Student: The target is a BrnT family toxin from a Vulcanimicrobiota bacterium, possibly one domain of it, and the design is a 64-residue minibinder.

Target sequence: MDEDDYRDDGYEWSEAKSADRMARSGFDFHAARRVLESDRYVERWDERHSGLDEERVVATGMLGPAYISVVYTPRGSRKRIISAFEADDDDIADFMVTYALE

Starting binder: LEEILAMMSPGLREEAERPEFREEIERLFRREPDGRLVPDPAKRREFKEIFKRILREEREAAAQ

The two are predicted to dock like this:
Amino acid sequence: MDEDDYRDDGYEWSEAKSADRMARSGFDFHAARRVLESDRYVERWDERHSGLDEERVVATGMLGPAYISVVYTPRGSRKRIISAFEADDDDIADFMVTYALE
Amino acid sequence: LEEILAMMSPGLREEAERPEFREEIERLFRREPDGRLVPDPAKRREFKEIFKRILREEREAAAQ
Repeated sequence: MDEDDYRDDGYEWSEAKSADRMARSGFDFHAARRVLESDRYVERWDERHSGLDEERVVATGMLGPAYISVVYTPRGSRKRIISAFEADDDDIADFMVTYALE
Repeated sequence: LEEILAMMSPGLREEAERPEFREEIERLFRREPDGRLVPDPAKRREFKEIFKRILREEREAAAQ
């Protein structure tokens, strides 16, 4: 299971989860990381899933014509992508407001 | 206003360009000392609410 993990200098994730997202939504975590590599995204604390020993951040930005959210947790010099999915309207609106007012 | 529209997906932009939404967005602009109209930072909440309404309308239109 952990042997299926992707890792490089900046990111890690489960390849099984990445493939599952591709099958469901037409993008994988390679594509999703482009949001985190871009200059345009907004972040929030994931209050529902964050605990004392795990910080989860939700980053919302654009991937082509779509709005996606990428959930990650810091892992030293890397970010571990936990999930990526189509953003909800509240997160899309926050993204829009942030860059409308920048 | 064009900068706001540029960050929108095509379907969302189409909804935002409807006169009623465009007028609502423009009312949230303020005049700079040089005469230019820019988005008013004090209206952050109002901008968010309008964007959420436009998003909802776009989804309803796409579902029909």

Where does the binder sit?

Tutor: Mainly on the target's C-terminal helix, around D89 to T98, and the loop after it. The binder's third helix lies against that helix, while its N-terminal region reaches the target's Y67. The structures are computed rather than measured, so every effect on binding is a prediction.

Student: What does G11E do to the starting binder?

Tutor: By the model, it is about as likely to bind as before. Position 11, in the binder's first helix, makes no steady target contact as either glycine or glutamate. The starting design remains the running best.

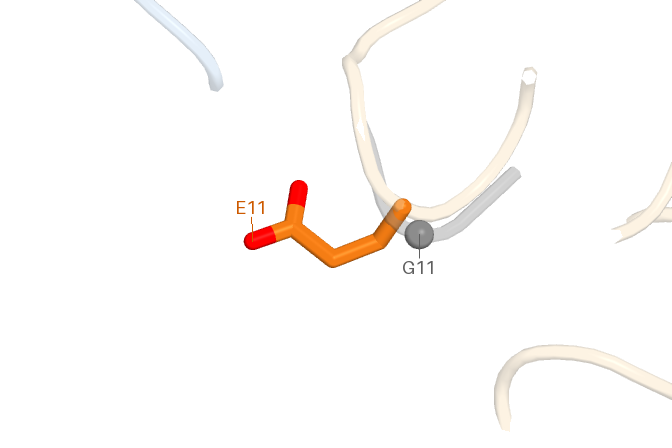
G11E, with no target residue near enough to draw; close-ups show the old side chain in gray, the new in orange and target residues in blue. The close-ups each come from a single predicted structure, whose polar contacts are dashed; the text follows the consensus of the predictions, so the two can differ.

Student: What about L55E?

Tutor: That mutant is far less likely to bind, by the model. L55, in the third helix, rests against the target's D89 and I92, and with glutamate the binder has no reliable placement. Putting a negative charge beside an aspartate and a nonpolar isoleucine is probably costly. Leucine stays.

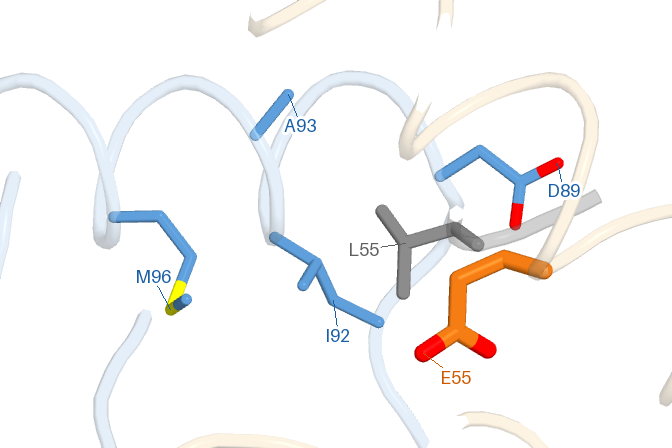
L55E with target residues D89, I92, A93 and M96.

Student: And L28M?

Tutor: The predicted chance of binding hardly moves. This position in the second helix has no lasting contact with the target before or after, and one nonpolar side chain replaces another. The change is not kept.

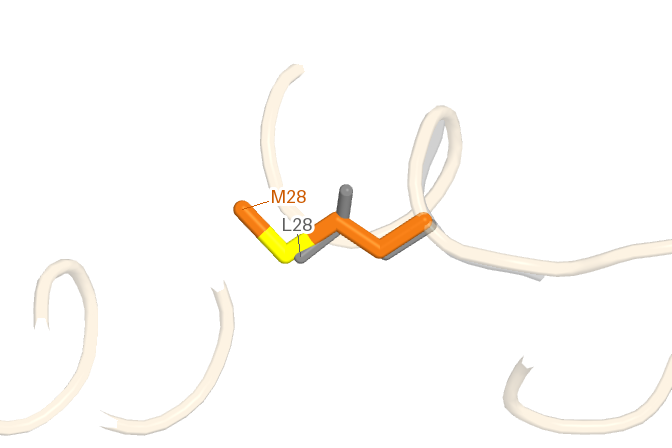
L28M, with no target residue close enough to show.

Student: What happens with M7Q/L28M/F51L?

Tutor: The model makes it more likely to bind, and it becomes the running best. The binder's M7, in a loop, had a backbone hydrogen bond to the target's Y67 and lay against M96 and Y99. Q7 instead bonds backbone to backbone with E102. In the third helix, F51 covered the target's A93, M96, V97 and A100, while the smaller L51 covers A93 and M96. M28 stays off the interface.

The pose also shifts. The binder's S9 leaves Y67 to hydrogen-bond with the backbone of Y99 and A100, its L12 moves from M96 to A100, and its I4 loses A100. Pairing with the target's tail may explain the gain, but no single change can take the credit.

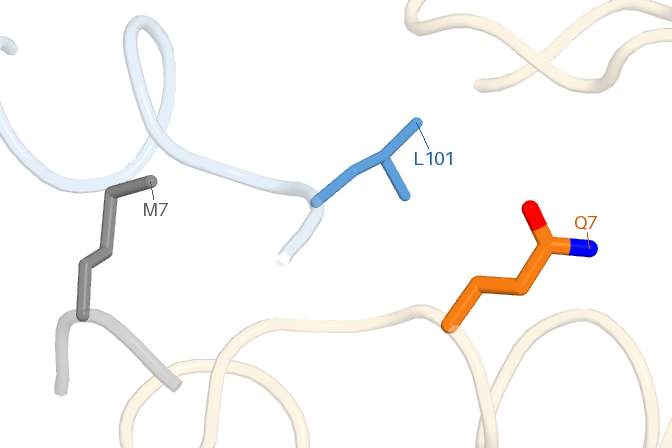
M7Q near target L101, with the old binder laid onto the new pose.

Student: What does G11E do on this running best?

Tutor: Here it leaves the binder more likely to bind, by the model, and is carried forward. G11 only grazed the target's Y67 and M96, whereas E11 forms a salt bridge with R40 and packs against M62. The shifted pose apparently puts a positive partner within reach, which the same glutamate lacked in the starting design.

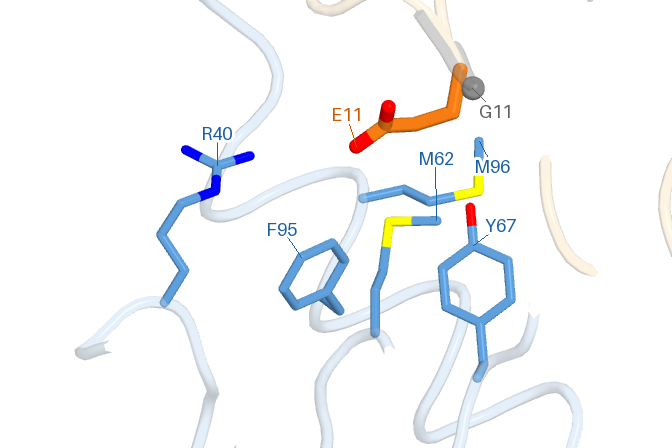
G11E with target residues R40, M62, Y67, F95 and M96.

Student: How does S9A/F47Y/R56E fare?

Tutor: It is much less likely to bind, by the model, with no dependable pose, and is dropped. In the running best, the binder's S9 bonds to the target's tail, F47 packs on V97, and R56 just brushes D89. Alanine removes a hydroxyl, tyrosine adds one at a nonpolar contact, and glutamate brings negative charge near an acid. Any of these could contribute.

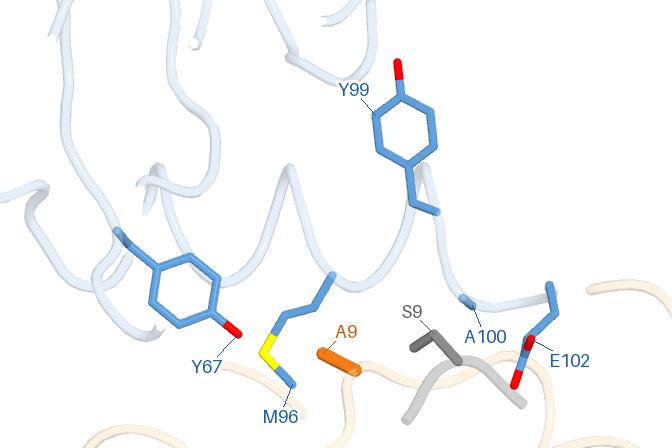
S9A with target Y67, M96, Y99, A100 and E102, the mutant laid onto the earlier design's pose.

Student: What about L12A/E15L/L51F?

Tutor: By the model, this one is far less likely to bind. Shortening the binder's L12 reduces its packing on A100 to glancing contact with M96 and A100. Position 15 only skims M96 either way, and F51 adds V97 to its contacts with A93 and M96. Elsewhere, the binder's P10 and R13 lose the target's E102, and its K52 stops packing on D89. A looser hold on the tail is a plausible cause, though the changes are not separated. None is kept.

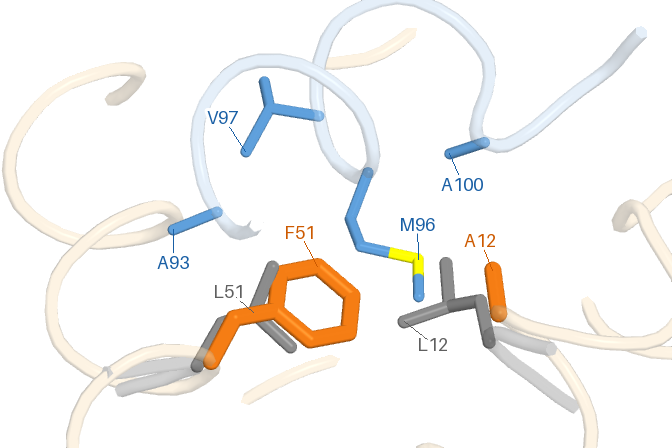
L51F and L12A with target residues A93, M96, V97 and A100.

Student: And L55V?

Tutor: The model finds it much less likely to bind, so leucine stays. Valine still touches the target's D89 and I92, but the pose shifts. The binder's I4, Q7 and M8 pick up packing on A100, Y99 and M96, respectively, while Q7 and S9 lose their backbone pairing with the tail and P10 leaves E102. Valine is shorter, branches nearer the backbone and suits helices less well, so nonpolar character alone seems insufficient here.

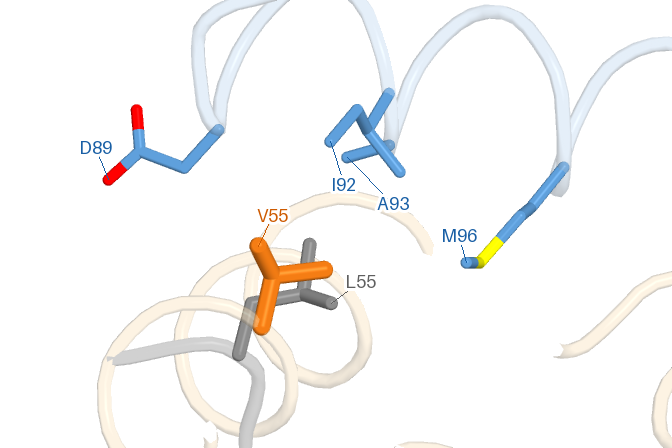
L55V with target residues D89, I92, A93 and M96.

Student: What does K48L do?

Tutor: It makes the binder far less likely to bind, by the model, and no trustworthy pose emerges. K48, in the third helix, forms a salt bridge with the target's D90 and lies along A93 and D94. Leucine offers carbon for packing but no charge, which this acidic patch probably needs. Lysine stays.

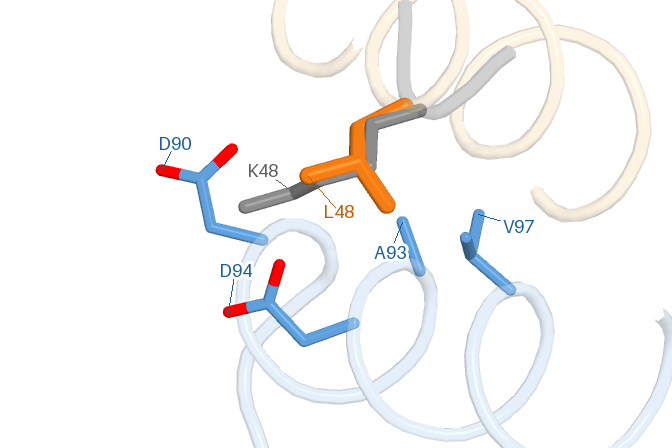
K48L with target residues D90, A93, D94 and V97.

Student: How about L55D?

Tutor: This mutant is also far less likely to bind, by the model, and is discarded. Leucine's packing on the target's D89 and I92 gives way to an uncertain pose. Aspartate is both short and negative, so it plausibly combines the drawbacks of valine and glutamate.

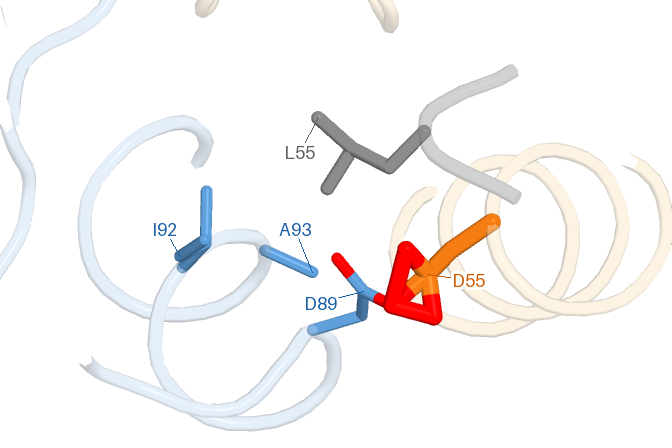
L55D with target residues D89, I92 and A93.

Student: What comes of R59K?

Tutor: The model rates it about equally likely to bind. Near the end of the third helix, either residue forms a salt bridge with the target's D89, suggesting that either positive side chain serves. The running best keeps arginine.

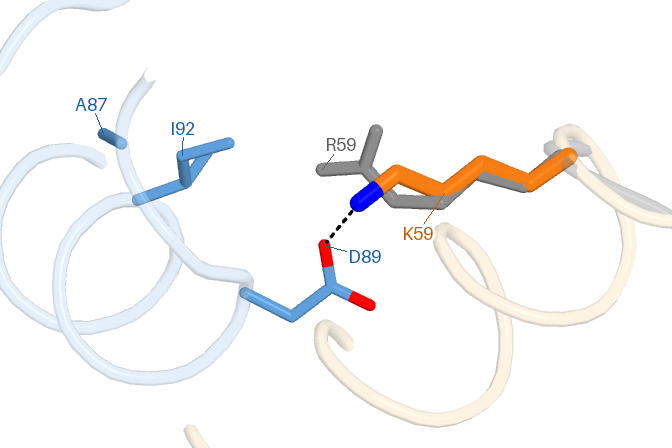
R59K with target residues A87, D89 and I92.

Student: And M8L/E15D/R59L?

Tutor: That mutant is less likely to bind, by the model, and is set aside. The binder's position 8 remains in light contact with A100, L101 and E102, as does position 15 with M96. L59, however, loses the salt bridge to D89 and makes no steady contact in its place. That is the most visible loss, but the other changes may share the blame.

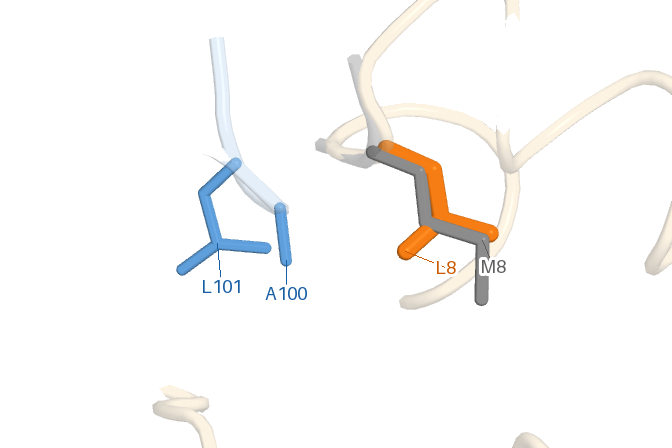
M8L with target residues A100 and L101.

Student: What about E15R?

Tutor: With it the binder is more likely to bind, by the model, giving a new running best. E15, in the first helix, scarcely reached the target's M96, while R15 packs against it. Arginine's long side chain can lie along a methionine, and its charge may also suit this generally acidic target, although it forms no salt bridge.

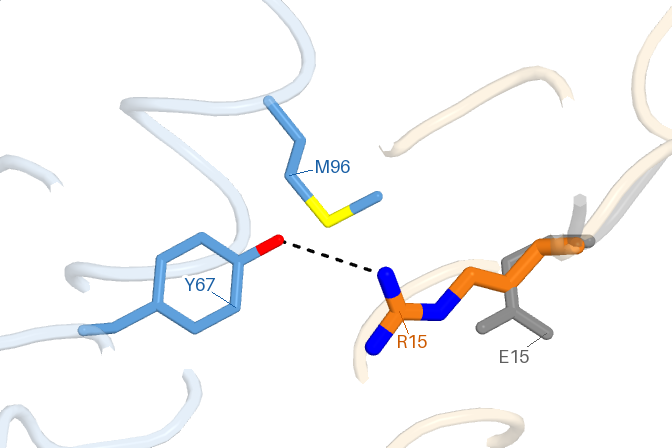
E15R with target residues Y67 and M96.

Student: What happens with F21A/E23I/K43L?

Tutor: The predicted likelihood of binding is essentially unchanged. The binder's positions 21 and 43 are in loops and 23 is in the second helix, and none holds a steady target contact before or after. The running best stays as it is.

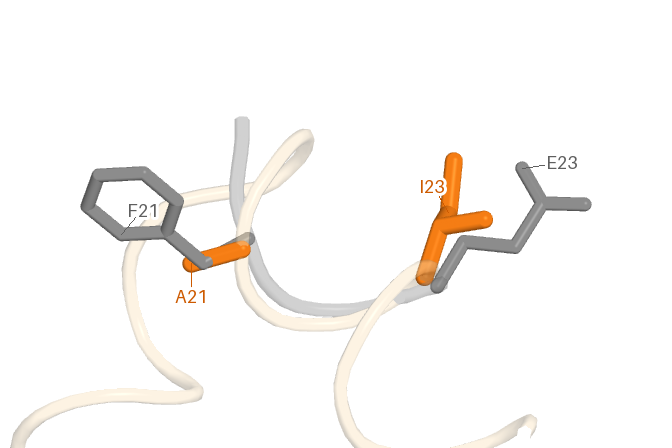
F21A and E23I, with no target residue near enough to draw.

Student: And F21A alone?

Tutor: By the model, it is far less likely to bind, and F21 is retained. Neither side chain steadily touches the target, yet the pose shifts. The binder's I4 and M8 settle on M96, while Q7 and S9 lose their backbone pairing with the tail and P10 loses E102. F21 may help support the binder's shape, but the contacts don't explain why alanine is tolerated alongside E23I/K43L.

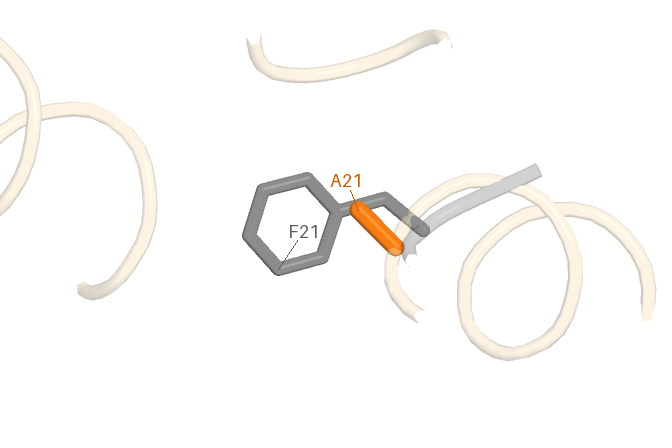
F21A, with no target residue close enough to show.

Student: What does F29W do?

Tutor: The model has it less likely to bind, so phenylalanine stays. Both rings, on the binder's first strand, pack against the target's A100 and L101. The larger tryptophan may fit less comfortably, though the contacts themselves show no cause.

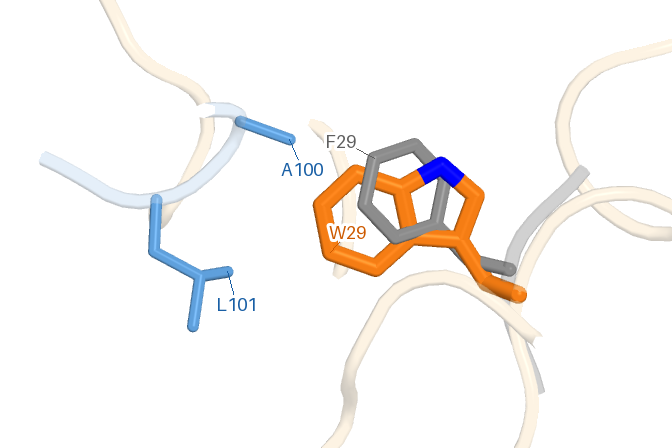
F29W with target residues A100 and L101.

Student: Which design is best overall?

Tutor: The one carrying M7Q/G11E/E15R/L28M/F51L. By the model, it is far more likely to bind than the start, and its interface is predicted with confidence.

Final binder: LEEILAQMSPELRERAERPEFREEIERMFRREPDGRLVPDPAKRREFKEILKRILREEREAAAQ

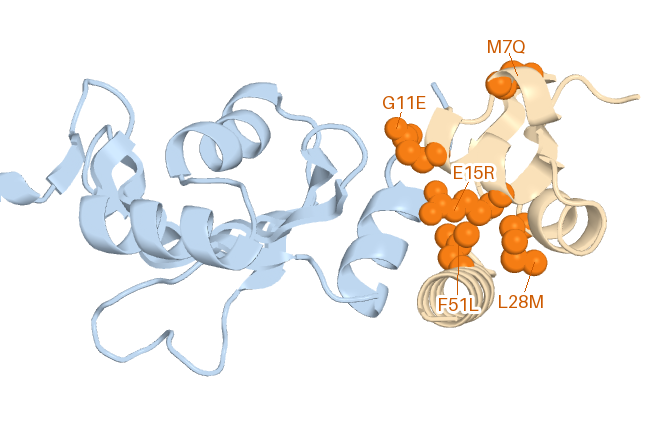
The final complex, with the target pale blue, the binder pale orange and side chains that differ from the start as orange spheres.

Student: So what does this target want from a binder?

Tutor: The predictions favor positive side chains along the acidic residues of its C-terminal helix. The binder's R44 pairs with D94, K48 and K52 with D90, and arginine or lysine at 59 with D89. Beside these they favor nonpolar packing, with L55 on I92, L51 on A93 and M96, and F47 on V97. Of these positions, only 48, 55 and 59 are changed singly.

At the target's tail, the favored pose has the binder's Q7 and S9 pairing with the backbone, L12, F29 and P39 covering A100 and L101, and R13 meeting E102. In that pose, glutamate at 11 reaches the target's R40, and arginine at 15 lies on M96.

The predictions argue against an acid or valine at 55, leucine in place of K48, tryptophan at 29 and alanine alone at 21. They also disfavor mutants that lose the backbone pairing with the tail, even when new packing appears elsewhere.